# Shaping a minibinder for a helix-turn-helix protein

The target, a DNA-binding helix-turn-helix protein from Actinomycetes: MHSLERTIKAELTAFNLTQMDLAKALGVNISTVNRKLNGSSSFTIAELRTVATFLNLNFYELTALAEEREKRARNK

The starting design, a 79-residue minibinder: MTIDEAVRELRELAEEARDDEEIRRLARQFVRENPELFEDESGEEAVAEVVAIFREFRAARRGGEPPDGLLRFIERLIQ

Modelled complex:
Amino acid sequence: MHSLERTIKAELTAFNLTQMDLAKALGVNISTVNRKLNGSSSFTIAELRTVATFLNLNFYELTALAEEREKRARNK
Amino acid sequence: MTIDEAVRELRELAEEARDDEEIRRLARQFVRENPELFEDESGEEAVAEVVAIFREFRAARRGGEPPDGLLRFIERLIQ
Repeated sequence: MHSLERTIKAELTAFNLTQMDLAKALGVNISTVNRKLNGSSSFTIAELRTVATFLNLNFYELTALAEEREKRARNK
Repeated sequence: MTIDEAVRELRELAEEARDDEEIRRLARQFVRENPELFEDESGEEAVAEVVAIFREFRAARRGGEPPDGLLRFIERLIQ
């Protein structure tokens, strides 16, 4: 599981949003979201921008959060 | 290429670009080399997305201060 996927899951939980809500935003089935968040399938760039917008972020902000989460995990 | 690798490359390319011509050229090159990241999009749409991303990265660096959203993200990481 990559830090980007973990960050997306954490943000969903923080805002009381479900993976079903994300699936609707992306226009895909919930199973597709599960596979992308587990790392079994990859997001496209357009999908990541949609995820960011759904979370009230831009692409830079989403990816910066994931980078910081990875850095903190490595320092523990 | 994984999405994590693609994100790192986008950040690096945004730092390399010196002007709008380089932004567009690097965006076209990135799309051409990575078609799998832009499923169901025209080449023009994909380039526009990458240009927007490059401009987002560059704006964050040139502004000097992080956007309010970034400060809130950092606060969430500390939780």

The site combined hydrophobic target residues, including Ile45, Leu48, Phe59 and Tyr60, with charged ones such as Glu11, Arg49 and Glu67. The binder met it with helices 1, 3 and 4 and the loop before helix 3. All structures and binding effects here were computed, and none was tested experimentally.

Each mutant was made by editing the template, meaning the best binder design up to that point.

## The loop and helices 3 and 4

Predicted binding after changing glutamate 41 to glutamine was about the same. Both side chains only grazed the target's Ala46, suggesting that the charge at this loop position mattered little. The starting design remained the template.

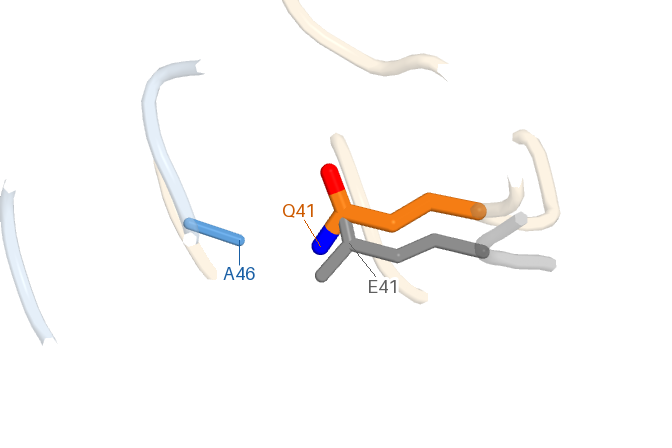
Glutamate 41 to glutamine beside target Ala46, with the old side chain gray, the new one orange and target residues blue. Only one of the repeated predictions is pictured each time, with dashes for its possible hydrogen bonds; a bond that most other predictions lack is treated as absent in the text.

With glutamate 56 shortened to aspartate, binding was expected to fall. In helix 3, Glu56 had formed a salt bridge with target Arg49, rested against Asn58 and hydrogen-bonded to the backbone of Phe59. The mutant had no reliable bound arrangement and was dropped. Aspartate kept the charge but probably lacked the reach.

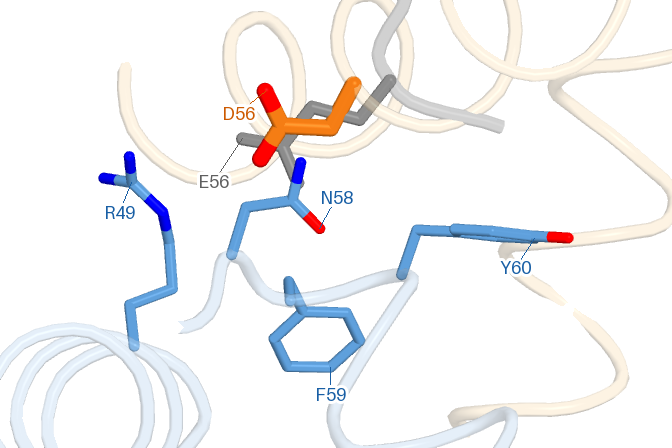
Glutamate 56 to aspartate, with target Arg49, Asn58, Phe59 and Tyr60.

The leucine 70 to serine edit greatly boosted predicted affinity. Leu70, in helix 4, had lain against target Tyr60 and Ala64, whereas serine made no lasting contact, and binder Phe73 also lost touch with target Leu65. These losses did not explain the gain, though a smaller residue may have let the surfaces settle together. This mutant became the template.

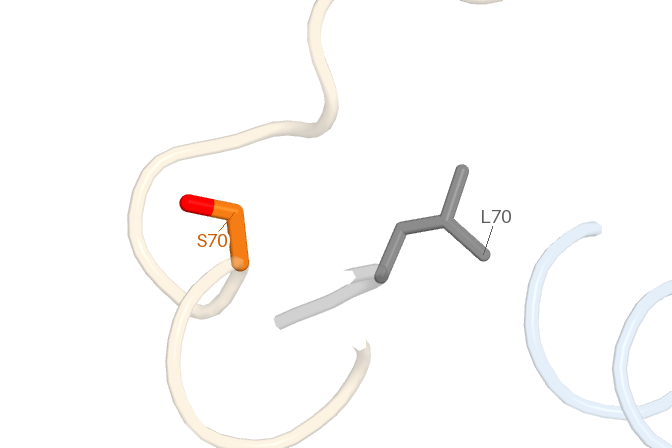
Leucine 70 to serine, with the old binder overlaid on the new pose and no target residue near enough to draw.

## Helix 1 and the target's aromatic pair

Modelled binding deteriorated sharply after changing aspartate 4 to glutamate and glutamate 56 to tyrosine. Binder Asp4 had touched target Met1 and bonded to the backbone of His2, while binder Glu56 had held the backbone of target Phe59. No convincing pose remained. Either edit could have been responsible, and neither was kept.

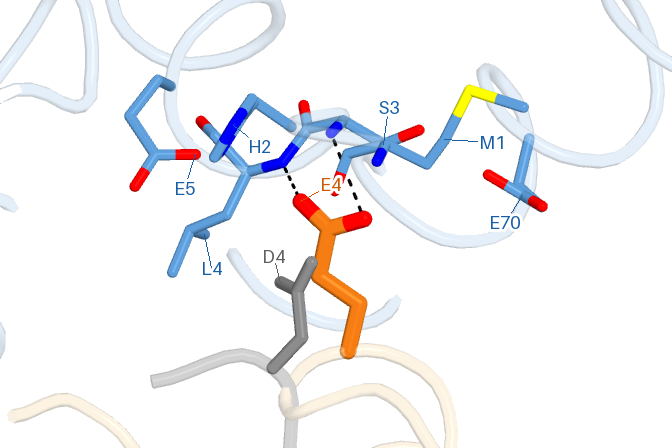
Aspartate 4 to glutamate, with target Met1 through Glu5 and Glu70.

Against a mutant changing isoleucine 3 to phenylalanine and glutamine 79 to leucine, the template remained the better predicted binder. The ring kept isoleucine's contacts with target Leu4 and Leu48 and added Phe59 and Thr63, while binder residue 79 stayed peripheral. However, binder Val7 lost target Phe59, and binder Asp4 lost target Met1 and His2. The ring may have displaced its neighbours.

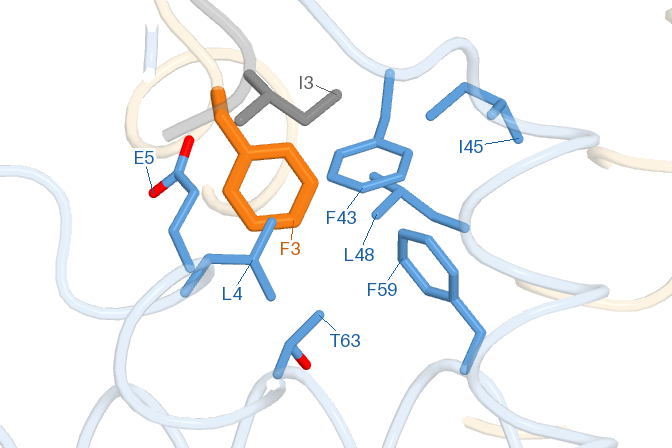
Isoleucine 3 to phenylalanine among target Leu4, Leu48, Phe59 and Thr63.

Changing phenylalanine 57 to tyrosine brought a predicted loss of affinity. The ring still met target Phe59 and Tyr60 and gained a hydrogen bond to Thr63, but binder Asp4 lost its bond to the target's His2 backbone. The new bond perhaps failed to repay the cost of taking a hydroxyl out of water. Phe57 stayed.

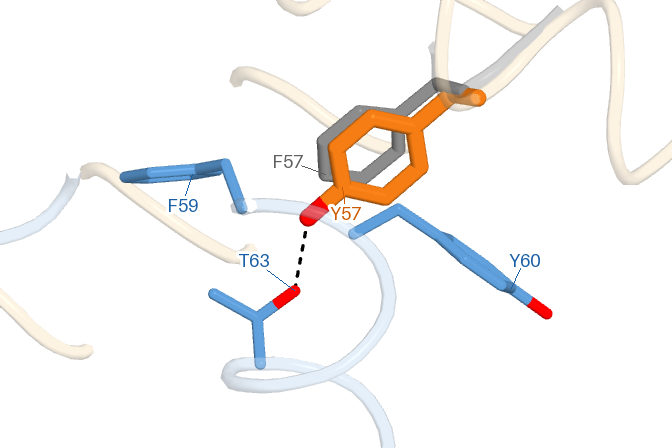
Phenylalanine 57 to tyrosine against target Phe59, Tyr60 and Thr63.

Computed binding was reduced after changing leucine 37 to glutamine and alanine 60 to tyrosine. Gln37 stayed against target Ile45 and added Thr44, while its backbone pairing moved from Ile45 to Ala46. The new tyrosine kept alanine's contact with target Tyr60 and bonded to Glu61. Binder Asp4, though, lost its hold on the target's N terminus, possibly outweighing these additions. Both edits were set aside.

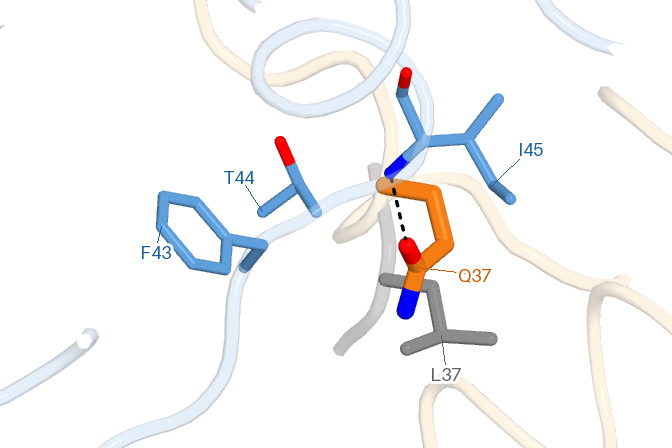
Leucine 37 to glutamine alongside target Phe43, Thr44 and Ile45.

With phenylalanine 57 changed to isoleucine, binding was predicted to weaken, so the template stood. Isoleucine touched target Tyr60 but no longer reached Phe59. Together with the tyrosine result, this suggested that the position suited a nonpolar ring broad enough to span both target aromatics.

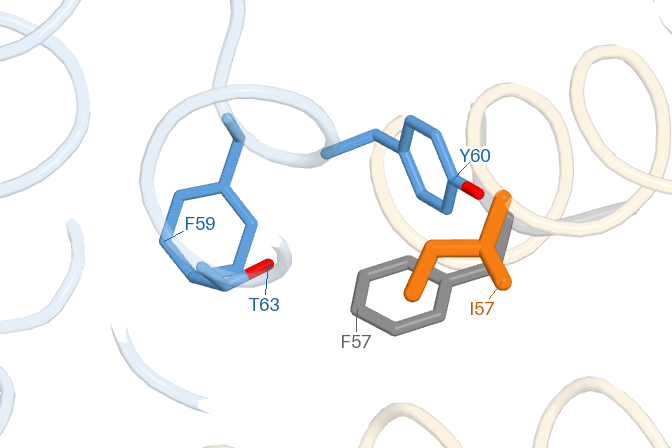
Phenylalanine 57 to isoleucine, with target Phe59, Tyr60 and Thr63.

## Around the target's Ala46, Arg49 and Glu11

The glutamate 41 to leucine edit compromised predicted affinity and was not kept. Leucine sat more closely against target Ala46, and binder Glu56 regained its salt bridge to target Arg49, so the contacts did not explain the loss. Since glutamine had been tolerated, this loop position may have preferred a polar residue.

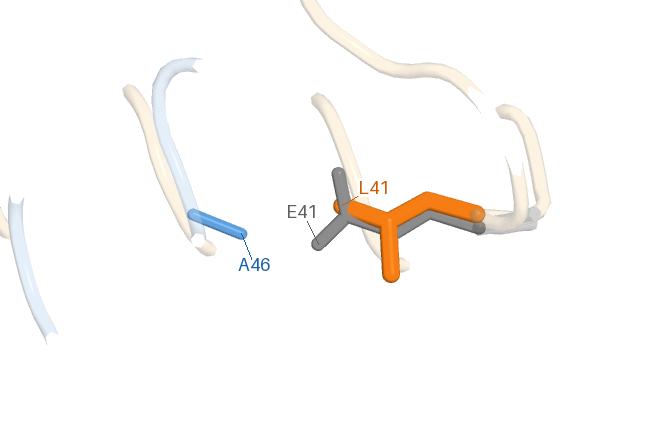
Glutamate 41 to leucine next to target Ala46.

Modelled binding deteriorated greatly after changing glutamate 49 to tyrosine. The ring still touched target Ala46 and Arg49, but a neutral side chain could not preserve the template's salt bridge with that arginine. Binder Asp4 also lost its bond to target His2. Charge pairing seemed more useful here than bulk, and the edit was dropped.

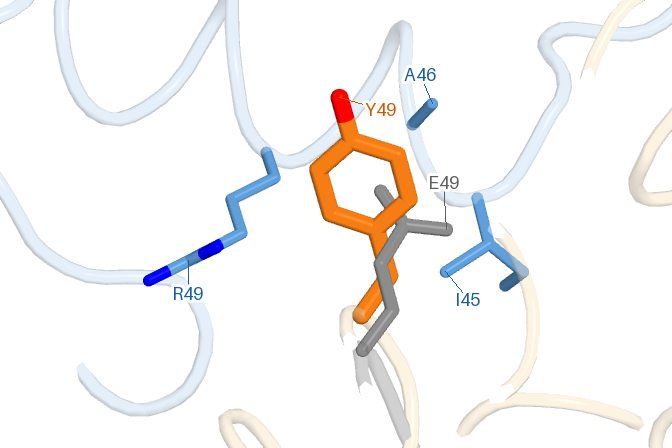
Glutamate 49 to tyrosine near target Ile45, Ala46 and Arg49.

When isoleucine 53 went to alanine and arginine 76 to asparagine, the template remained by far the better predicted binder. Ala53 kept target Phe59 but lost Arg49. Binder Arg76 had paired with target Glu11, lain along Phe15, Leu57 and Leu65, and bonded to the backbone of Leu55; asparagine merely brushed Glu11 and Leu65. The whole pose shifted, and the cost could not be divided between the shortened side chains.

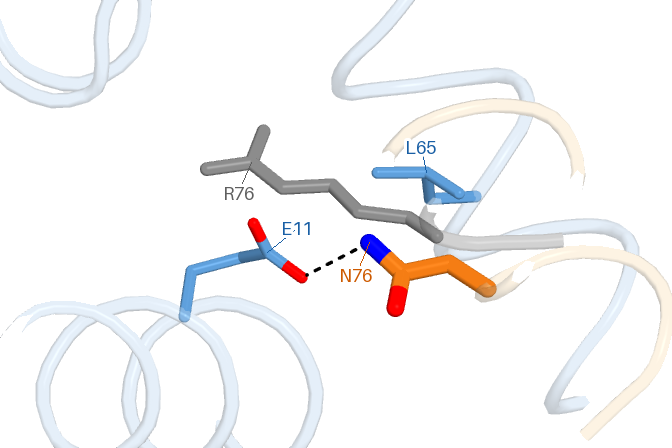
Arginine 76 to asparagine near target Glu11 and Leu65, with the old binder overlaid on the new pose.

Changing glutamate 36 to arginine and glutamate 56 to arginine gave a large predicted loss, and neither edit was kept. The mutant could not be placed reliably on the target. Glu36 had only skimmed target Thr44, making position 56 the likelier cause: arginine could not accept glutamate's hydrogen bond from the target backbone, and it might have repelled target Arg49.

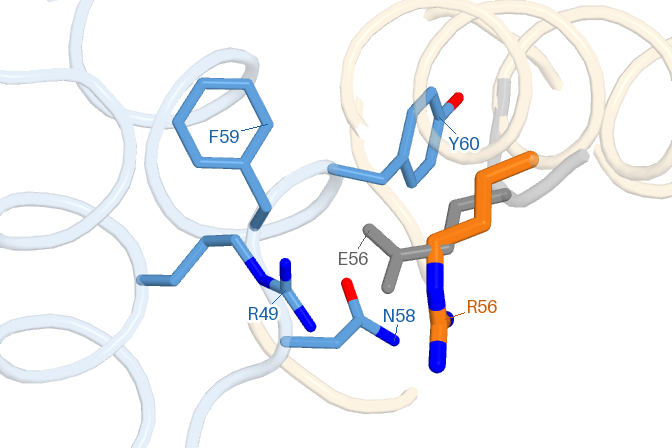
Glutamate 56 to arginine, with target Arg49, Asn58, Phe59 and Tyr60.

## The start of helix 1

Predicted binding improved after changing isoleucine 3 to asparagine. Isoleucine had leaned on target Leu4 and Leu48. Asparagine kept Leu48, met Ser42 and Phe43, and hydrogen-bonded to the Phe43 backbone. Nearby, the backbone of binder Met1 bonded to target Ser42, and binder Asp4 traded contact with target Met1 for closer packing against His2 and Ser3. A compact amide apparently suited the exposed backbone here. This mutant became the template.

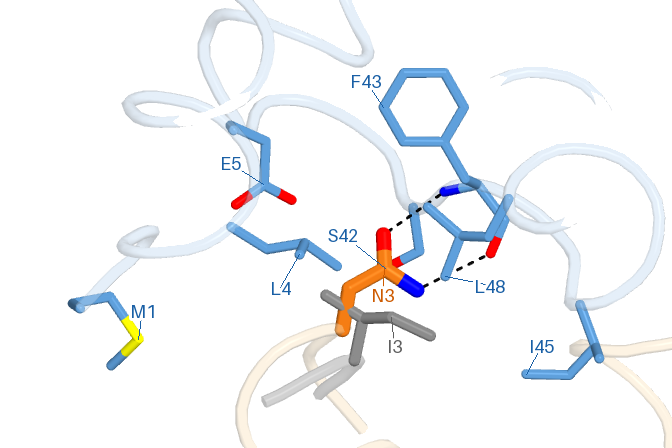
Isoleucine 3 to asparagine among target Leu4, Ser42, Phe43 and Leu48.

With aspartate 4 changed to glutamine, binding was expected to decline. Despite the like charge of target Glu5 nearby, Asp4 had bonded to the backbone of target His2, Ser3 and Leu4. Glutamine kept only the Leu4 bond and reached target Glu70, while binder Arg76 and Leu77 lost hydrogen bonds elsewhere. Aspartate, which often caps the free backbone NH groups at a helix's start, was retained.

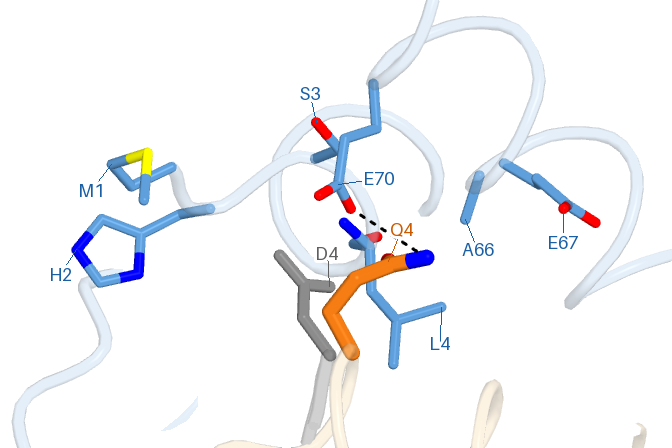
Aspartate 4 to glutamine, with target His2, Ser3, Leu4 and Glu70.

The aspartate 4 to leucine edit lowered predicted affinity and was discarded. Unable to form side-chain hydrogen bonds, leucine settled against target Ala66 and Glu70, and binder Glu49 lost its salt bridge. This supported the idea that Asp4 was capping the target's first helix.

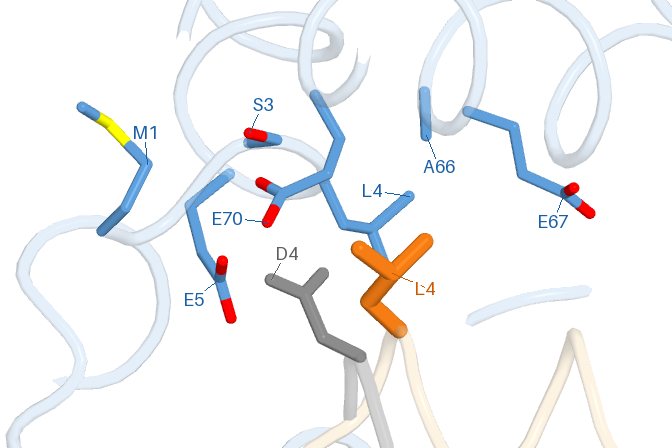
Aspartate 4 to leucine, with target Ser3, Leu4, Ala66 and Glu70.

## Salt bridges and backbone contacts across the site

Modelled binding improved after changing arginine 25 to glutamate and glutamate 49 to aspartate. Asp49 kept the packing and salt bridge with target Arg49 but gave up Ala46. Position 25, in helix 2, made no persistent target contact in either form. The shorter acid or the more negative overall charge may have helped, but neither edit was tested alone. Both entered the template.

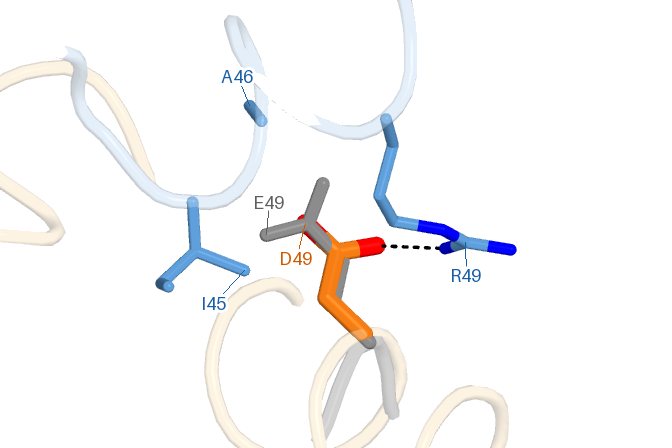
Glutamate 49 to aspartate near target Ile45, Ala46 and Arg49.

When asparagine 3 went to tyrosine, the template remained much the better predicted binder. Asn3 had fitted against target Ser42, Phe43 and Leu48, whereas the mutant found no dependable pose. As with the earlier phenylalanine, a ring may have been too bulky for this corner.

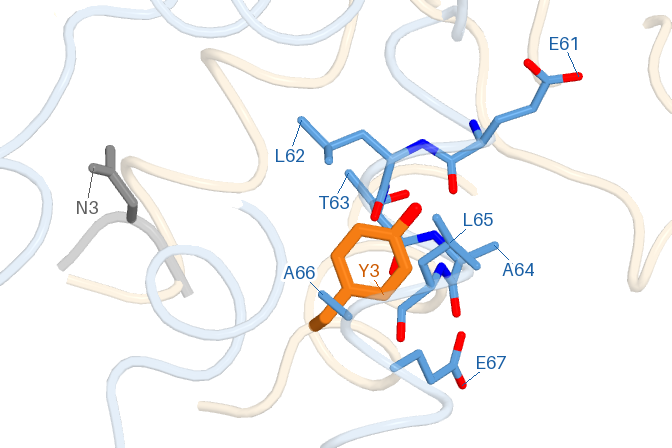
Asparagine 3 to tyrosine, with the mutant overlaid on the earlier design's pose and target Glu61 through Glu67 drawn.

Changing arginine 11 to lysine and phenylalanine 38 to histidine left predicted affinity roughly level. Lysine preserved the salt bridge to target Glu67, and histidine still rested on target Ile45, now joined by binder Phe30. Each replacement seemed to do its predecessor's job, and the template stayed as it was.

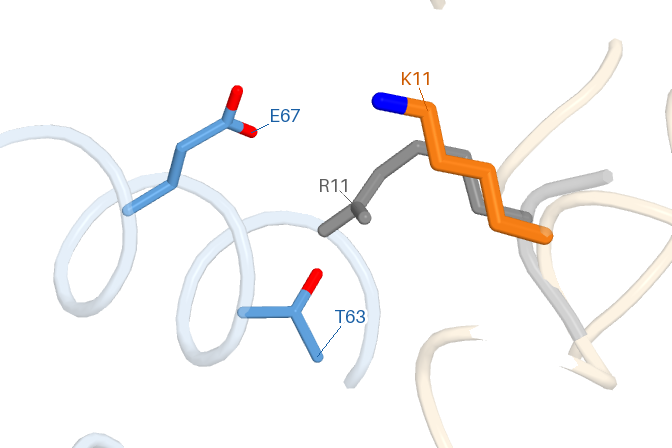
Arginine 11 to lysine beside target Thr63 and Glu67.

Computed binding was greatly reduced after changing aspartate 4 to glutamate and leucine 77 to isoleucine. Glu4 bonded to the backbone of target His2 and Ser3 but no longer Leu4. Ile77 touched target Leu65 in place of leucine's backbone bond to target Arg72, and binder Phe57 lost target Thr63. Both edits looked conservative, yet either might have disturbed the hydrogen-bond geometry. Neither was kept.

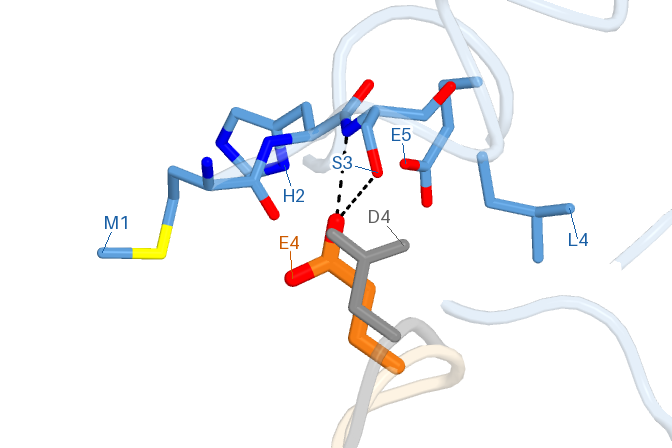
Aspartate 4 to glutamate alongside target Met1 through Glu5.

## The whole interface

The best design overall: MTNDEAVRELRELAEEARDDEEIRELARQFVRENPELFEDESGEEAVADVVAIFREFRAARRGGEPPDGSLRFIERLIQ

It carried isoleucine 3 to asparagine, arginine 25 to glutamate, glutamate 49 to aspartate and leucine 70 to serine. It was predicted to bind far better than the starting design, with a confidently modelled interface.

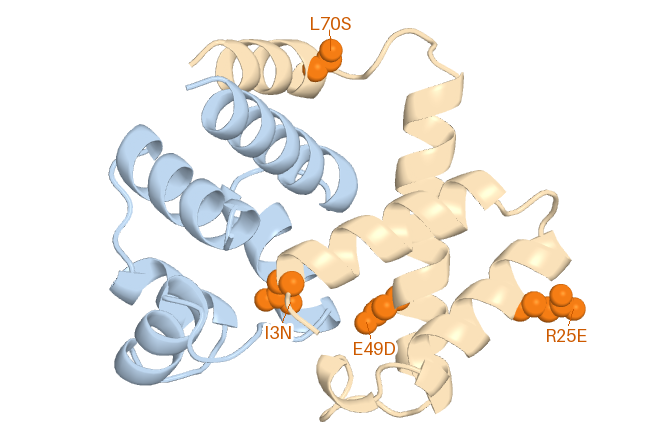
The final complex, with the target pale blue, the binder pale orange and side chains that differ from the start as orange spheres.

The predictions favored a hydrophobic centre, with binder Val7, Leu10, Ile53 and Phe57 gathered around target Phe59, and phenylalanine preferred at 57 for spanning target Phe59 and Tyr60. At binder position 70, they strongly favored small, polar serine over leucine.

Around that centre, they favored polar side chains sized to meet the target's backbone: binder Asn3 at target Phe43, binder Asp4 at target His2 through Leu4, and binder Glu56 at target Phe59 and Tyr60. An acid at binder position 49 suited target Arg49, and either arginine or lysine at 11 paired with target Glu67. Binder Arg76, opposite target Glu11, also looked worth keeping, although it was never edited alone.

The changes to avoid, on this computed evidence, were aromatic rings at binder positions 3 and 49, leucine at 41, and replacements for Asp4 or Glu56, even ones that kept the charge. Added contact often failed to help when an existing hydrogen bond to the target's backbone was lost along the way.